What a nanobody's side chains do on a small helical target

The target is a DUF982 domain-containing protein from Mesorhizobium, and the chain modelled here may be only one domain of it. The binder is a nanobody, a single antibody domain that reaches its target mainly through three loops, CDR1, CDR2 and CDR3. Everything below is computed, not measured: the poses come from a structure prediction model, and the effect of each sequence change is inferred from how that model rates the interface.

Target sequence: MMEAVFPSRTYLSSDDLDMLTRIFADHCQAFRIPAGPEQDDVARLIMVLFISGTDDADDIRAALTASRPVH

Starting nanobody: QVQLVESGGGLVQAGGSLRLACIASGRTSFLNNMAWFRQAPGKEREFVAAINLRDGSTYYGESVKGRFTISRDNAKNTVYLQMNRLKPEDTAVYFCAAGWPFIPISPSPESYSFWGQGTQVTVSS

Positions are counted straight along each chain, not by an antibody numbering scheme.

In the starting model, the nanobody sits over a mostly greasy patch of the target, built from helices and the loop at R9 to S13. CDR3 does much of the work. Its F102 reaches into a pocket lined by the target's L20, T21, F24, A43, I46 and M47. Beside it, W100 packs on A43, R44 and M47 and hydrogen-bonds to D40, P101 rests on L12 and M47, and I103 meets F24. S113 also hydrogen-bonds to D40, and E110 lies against A35. From CDR1, F30 covers T10, Y11, L12, M47 and I51, R27 touches I51, and the side chain of S29 hydrogen-bonds to the backbone of T10. From CDR2, R54 packs on L17 while its side chain hydrogen-bonds to the backbone of L12.

Each variant below is built on the template, meaning the best design so far.

Q: Does F to S at position 102 reduce the binder's predicted affinity for the target? The F fills the pocket between the target's L20, T21, F24, A43, I46 and M47.

A: Yes, it is predicted to reduce it, and by a lot. The model no longer settles on a confident placement for S102. Serine is small and polar, so it probably can't replace the greasy bulk this pocket was holding. The template stays as it was.

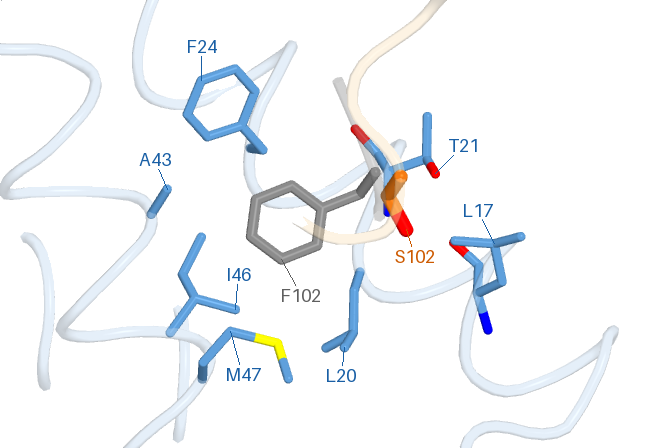
F to S at position 102, laid onto the earlier design's pose, with the old side chain gray, the new one orange and target residues including L20, F24, I46 and M47 blue. Throughout, dashed lines are the polar contacts of just the one model drawn; the text follows the consensus of the predictions, so the two can differ.

Q: If R to K at position 27 and I to S at position 103 were the only differences from the template, would predicted binding remain the same? R27 touches the target's I51, and I103 packs on F24.

A: No, it would be expected to decrease, and steeply. Neither new residue has a confident placement. K keeps the positive charge of R, while S gives up most of isoleucine's greasy surface next to F24, so the second substitution is the likelier culprit. The pair can't prove that. The template is unchanged.

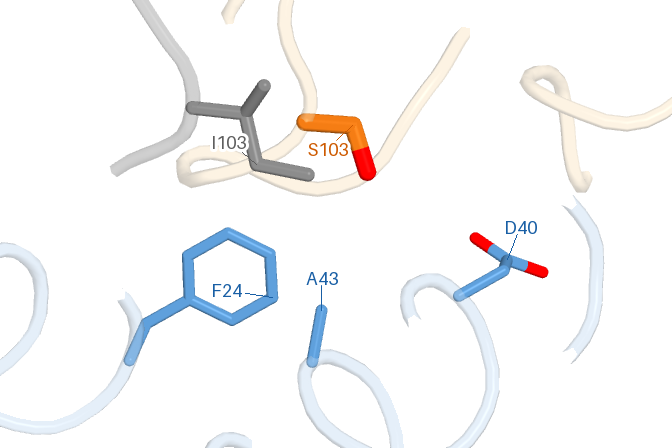
I to S at position 103, near the target's F24, D40 and A43.

Q: Categorise F to W at position 30 together with E to R at position 110: affinity-enhancing, affinity-reducing or affinity-neutral, as predicted? F30 covers the target's T10, Y11, L12, M47 and I51, and E110 packs on A35.

A: Affinity-reducing, by prediction. W30 still packs on L12, M47 and I51 and picks up F50, but loses T10 and Y11. R110 only grazes G36, and the neighbouring P101 lets go of M47. The bulkier tryptophan may be shifting the local packing, though either substitution could carry the cost. The template is kept.

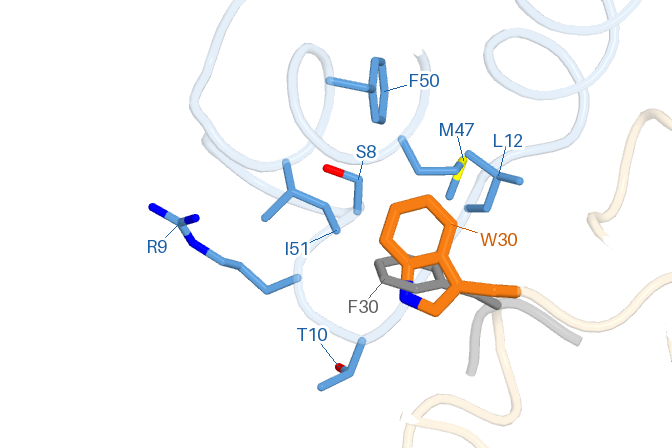
F to W at position 30, among the target's T10, L12, M47, F50 and I51.

Q: Suppose someone swapped in R to Y at position 54 and W to F at position 100. Would that be a predicted upgrade for binding? R54 packs on the target's L17, and its side chain hydrogen-bonds to the backbone of L12. W100 packs on A43, R44 and M47 and hydrogen-bonds to D40.

A: No, a large downgrade in the model. Confidence in the placement of both residues is lost. Y54 lacks arginine's charge, and F100 can't make a side-chain hydrogen bond to D40, so either change might hurt. This variant doesn't separate them, and the template carries on unaltered.

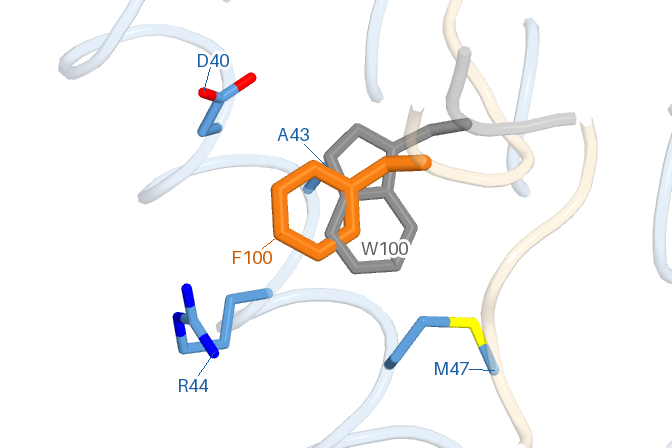
W to F at position 100, beside the target's D40, A43, R44 and M47.

Q: If G to P at position 99 and P to V at position 107 were adopted, would they be worth keeping for predicted binding? Both sit in CDR3, and neither has a steady contact with the target.

A: No, predicted binding declines sharply with them. The new residues have no steady target contact either, so direct contacts don't explain the drop. Proline restricts the backbone and glycine frees it, so the likely cause is a change in the shape of the loop that carries W100 to I103. The template remains in place.

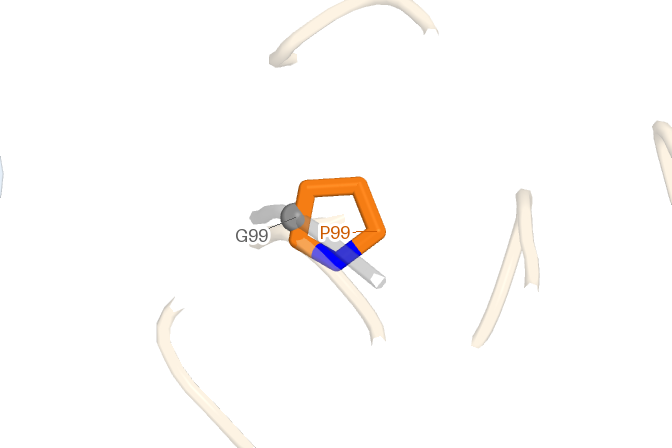
G to P at position 99, where no target residue is close enough to be drawn.

Q: Is predicted binding better after R to Q at position 27, or not? The R, in CDR1, packs on the target's I51.

A: Not. It's worse in the model. Q27 has no steady contact with the target. Glutamine is shorter than arginine and uncharged, which probably explains why the touch on I51 disappears. R27 stays in the template.

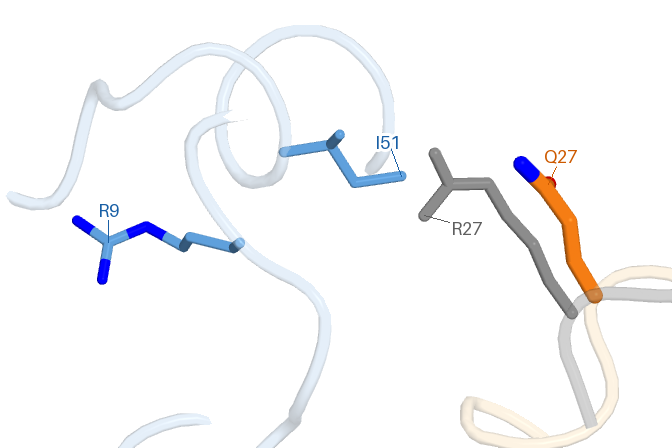
R to Q at position 27, near the target's R9 and I51.

Q: Does R to Y at position 27 reduce the binder's predicted affinity for the target? The same R is replaced, this time by an aromatic residue that could also lie against I51.

A: Yes, it is predicted to reduce it. Y27 does pack on I51, and other contacts even appear: F30 reaches R9 and F50, and R54 packs on L12. The contact list therefore doesn't explain the loss. What Y shares with Q is the missing positive charge, which may matter here. The template keeps its arginine.

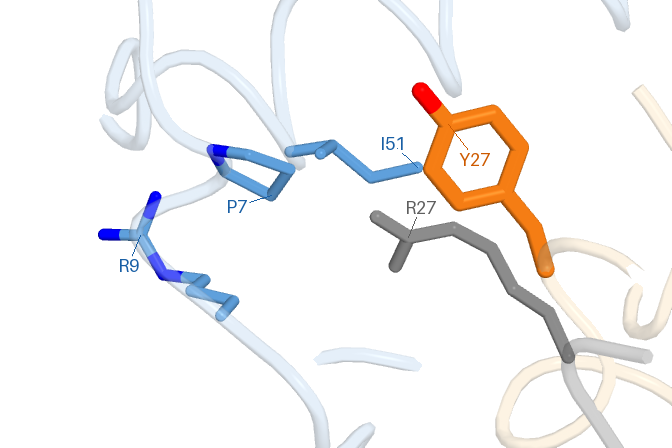
R to Y at position 27, near the target's P7, R9 and I51.

Q: If F to Y at position 102 and E to N at position 110 were the only differences from the template, would predicted binding remain the same? F102 fills the pocket around L20, F24 and M47, and E110 packs on A35.

A: No, it would be expected to decrease by a wide margin. Neither residue keeps a confident placement. Tyrosine is phenylalanine plus a hydroxyl group, and that polar addition may be unwelcome in a greasy pocket. The loss of charge at 110 could contribute too. The template does not change.

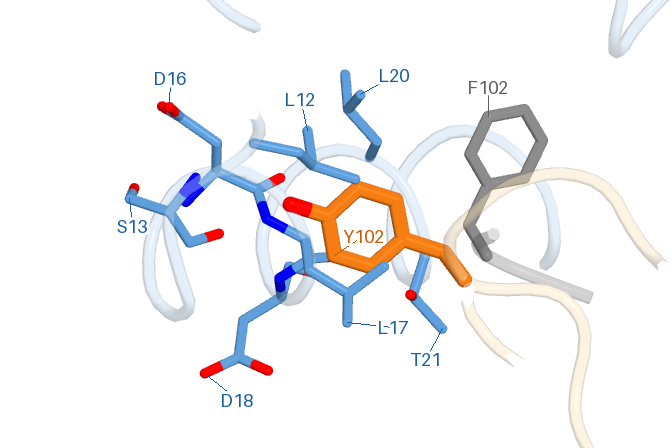
F to Y at position 102, laid onto the earlier design's pose, with target residues including L12, L17, L20 and T21.

Q: Categorise I to V at position 103: affinity-enhancing, affinity-reducing or affinity-neutral, as predicted? The I packs on the target's F24.

A: Affinity-enhancing, by prediction. V103 packs on F24 just as I103 did, so the contacts alone don't show where the gain comes from. Valine is one carbon smaller and still greasy, so a slightly easier fit is a reasonable guess. This variant becomes the new template.

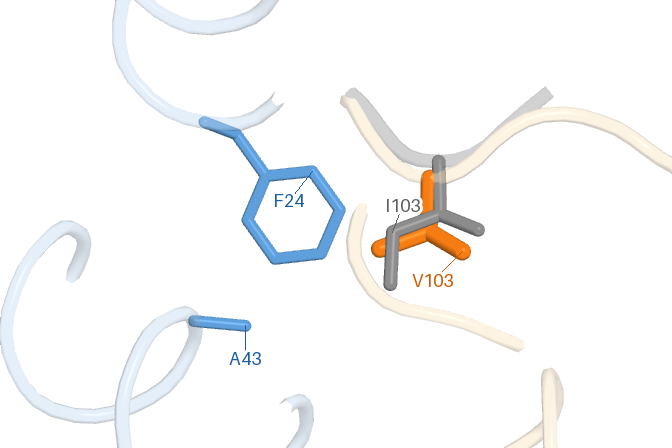
I to V at position 103, near the target's F24 and A43.

Q: Suppose someone swapped in S to D at position 57 and W to F at position 100. Would that be a predicted upgrade for binding? S57, in CDR2, has no steady target contact. W100 packs on A43, R44 and M47 and hydrogen-bonds to D40.

A: Yes, an upgrade in the model. F100 keeps all three packing contacts and gives up the hydrogen bond, while D57 still touches nothing steadily. Perhaps the aromatic packing matters more than the bond to D40, but D57 may deserve some or all of the credit. Both substitutions enter the template.

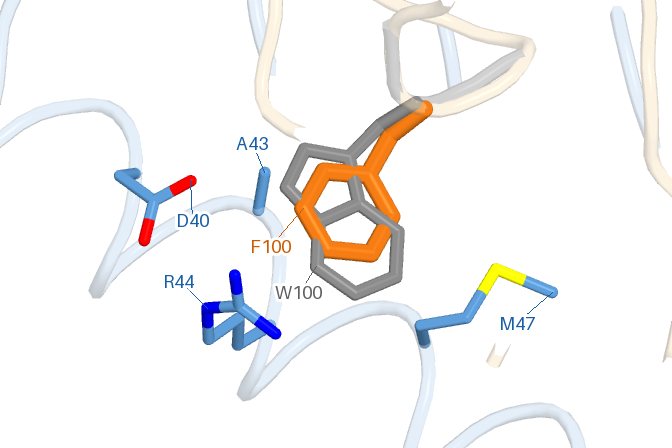
W to F at position 100, beside the target's D40, A43, R44 and M47.

Q: If F to D at position 102 and S to E at position 111 were adopted, would they be worth keeping for predicted binding? F102 still fills its pocket, and S111 just brushes the target's A35.

A: No, predicted binding falls heavily with them. Neither new side chain is placed with confidence. D102 would put a negative charge where the target offers mostly greasy surface, a likely reason for the loss, though E111 adds a second charge and can't be cleared. The template holds.

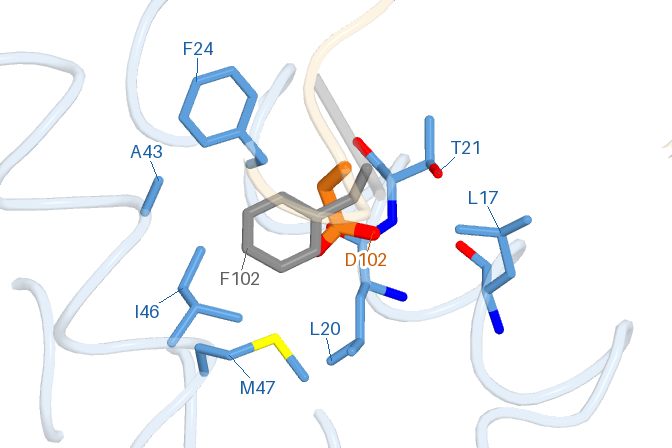
F to D at position 102, laid onto the earlier design's pose, with target residues including L20, F24, I46 and M47.

Q: Is predicted binding better after F to S at position 30 and P to L at position 101, or not? In the current template F30 covers R9, T10, Y11, L12, M47 and I51, and P101 packs on L12 and M47.

A: Not. It's much worse in the model, with no trustworthy placement for either residue. S30 removes a large aromatic surface, while L101 stays greasy but lacks proline's rigidity. Both are plausible causes, and the variant can't rank them. The template is retained.

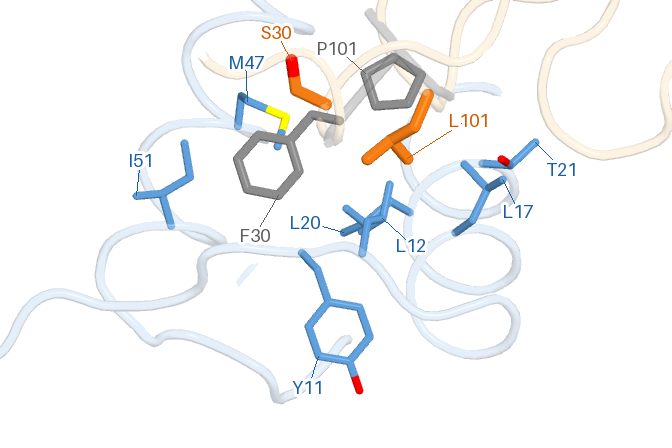
F to S at position 30 and P to L at position 101, laid onto the earlier design's pose, with target residues including Y11, L12, M47 and I51.

Q: Does F to L at position 100 together with V to L at position 103 reduce the binder's predicted affinity for the target? F100 packs on A43, R44 and M47, and V103 on F24.

A: Yes, it is predicted to reduce it greatly. The model is unsure where both leucines go. They are greasy, so greasiness alone seems not to be enough. Position 100 loses its aromatic ring and position 103 gains bulk, and either may be to blame. The template is left alone.

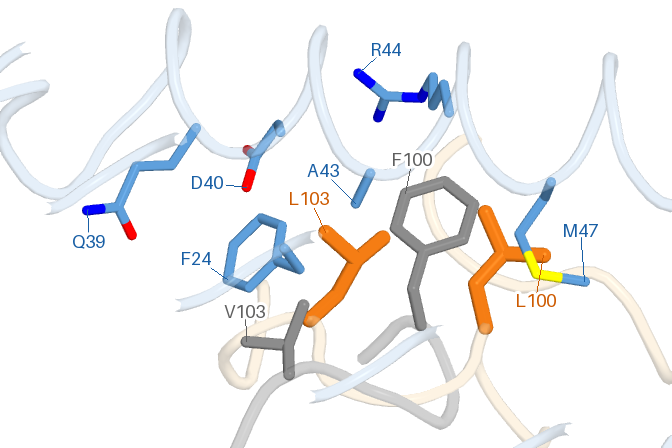
F to L at position 100 and V to L at position 103, with target residues including F24, D40, A43, R44 and M47.

Q: If F to W at position 100 and V to I at position 103 were the only differences from the template, would predicted binding remain the same? This brings back the starting side chains at both positions, with D57 still present. F100 packs on A43, R44 and M47, and V103 on F24.

A: No, it would be expected to decrease, by a large amount. Yet W100 regains its hydrogen bond to D40 and keeps its packing, and I103 still meets F24. Listed contacts don't explain the fall. The extra bulk of both side chains may crowd the interface. The template keeps F100 and V103.

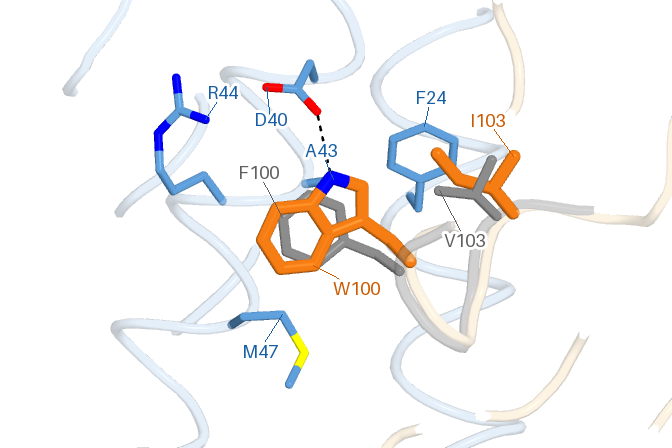
F to W at position 100 and V to I at position 103, with the target's F24, D40, A43, R44 and M47.

Q: Categorise F to W at position 30 together with P to V at position 101: affinity-enhancing, affinity-reducing or affinity-neutral, as predicted? F30 spans R9 to L12 plus M47 and I51, and P101 packs on L12 and M47.

A: Strongly affinity-reducing, by prediction. Neither residue has a confident placement. W is larger than F, and V lacks proline's rigid ring, so both could disturb this shared patch around L12 and M47. Which one dominates is unresolved. The template stands.

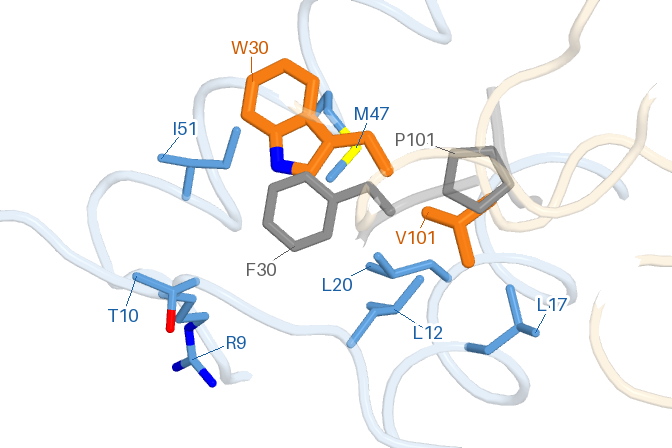
F to W at position 30 and P to V at position 101, laid onto the earlier design's pose, with target residues including R9, T10, L12, M47 and I51.

Q: Suppose someone swapped in V to I at position 103. Would that be a predicted upgrade for binding? The V packs on the target's F24.

A: No, a downgrade in the model. I103 makes the same contact with F24, so the difference probably lies in fit, with isoleucine slightly too bulky. The loss is smaller than when W100 came along with I103, which suggests that W100 carries a cost of its own in this template. V103 stays.

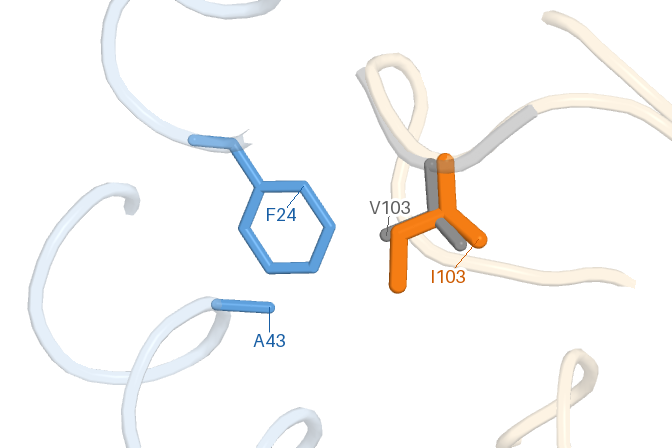
V to I at position 103, near the target's F24 and A43.

The overall best is therefore the template carrying S to D at position 57, W to F at position 100 and I to V at position 103. It is predicted to be far better than the starting design, with a confident modelled interface, though whether it really binds is unknown.

Final nanobody: QVQLVESGGGLVQAGGSLRLACIASGRTSFLNNMAWFRQAPGKEREFVAAINLRDGDTYYGESVKGRFTISRDNAKNTVYLQMNRLKPEDTAVYFCAAGFPFVPISPSPESYSFWGQGTQVTVSS

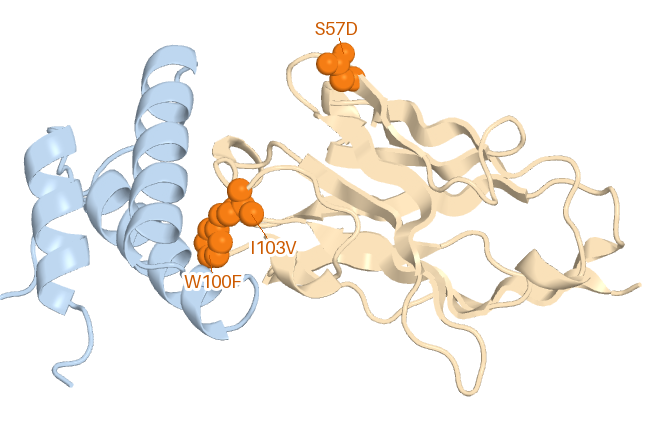
The whole final complex, with the target pale blue, the binder pale orange and the side chains that differ from the start shown as orange spheres.

What does this target want from a binder? The predictions favor a greasy, closely fitted CDR3. Position 102 calls for F: S alone is heavily penalised, and Y and D also fail, though each came with a second substitution. Position 103 favors V over I, a preference seen in both directions, while S and L fare badly in pairs. Position 100 favors F over W in the final setting, and L looks poor, again in a pair.

In CDR1, R27 is worth keeping, since both Q and Y lower the prediction on their own. F30 and P101 look best left alone, but their replacements were only tried in company. The same doubt covers R54, E110, G99 and P107. D57 arrived with F100, so its own value is open, and S29 and S113 keep their modelled hydrogen bonds but were never varied.

The things to avoid are polar or charged groups in the F102 pocket, extra bulk at 103, and the assumption that one more contact or hydrogen bond means a better predicted binder.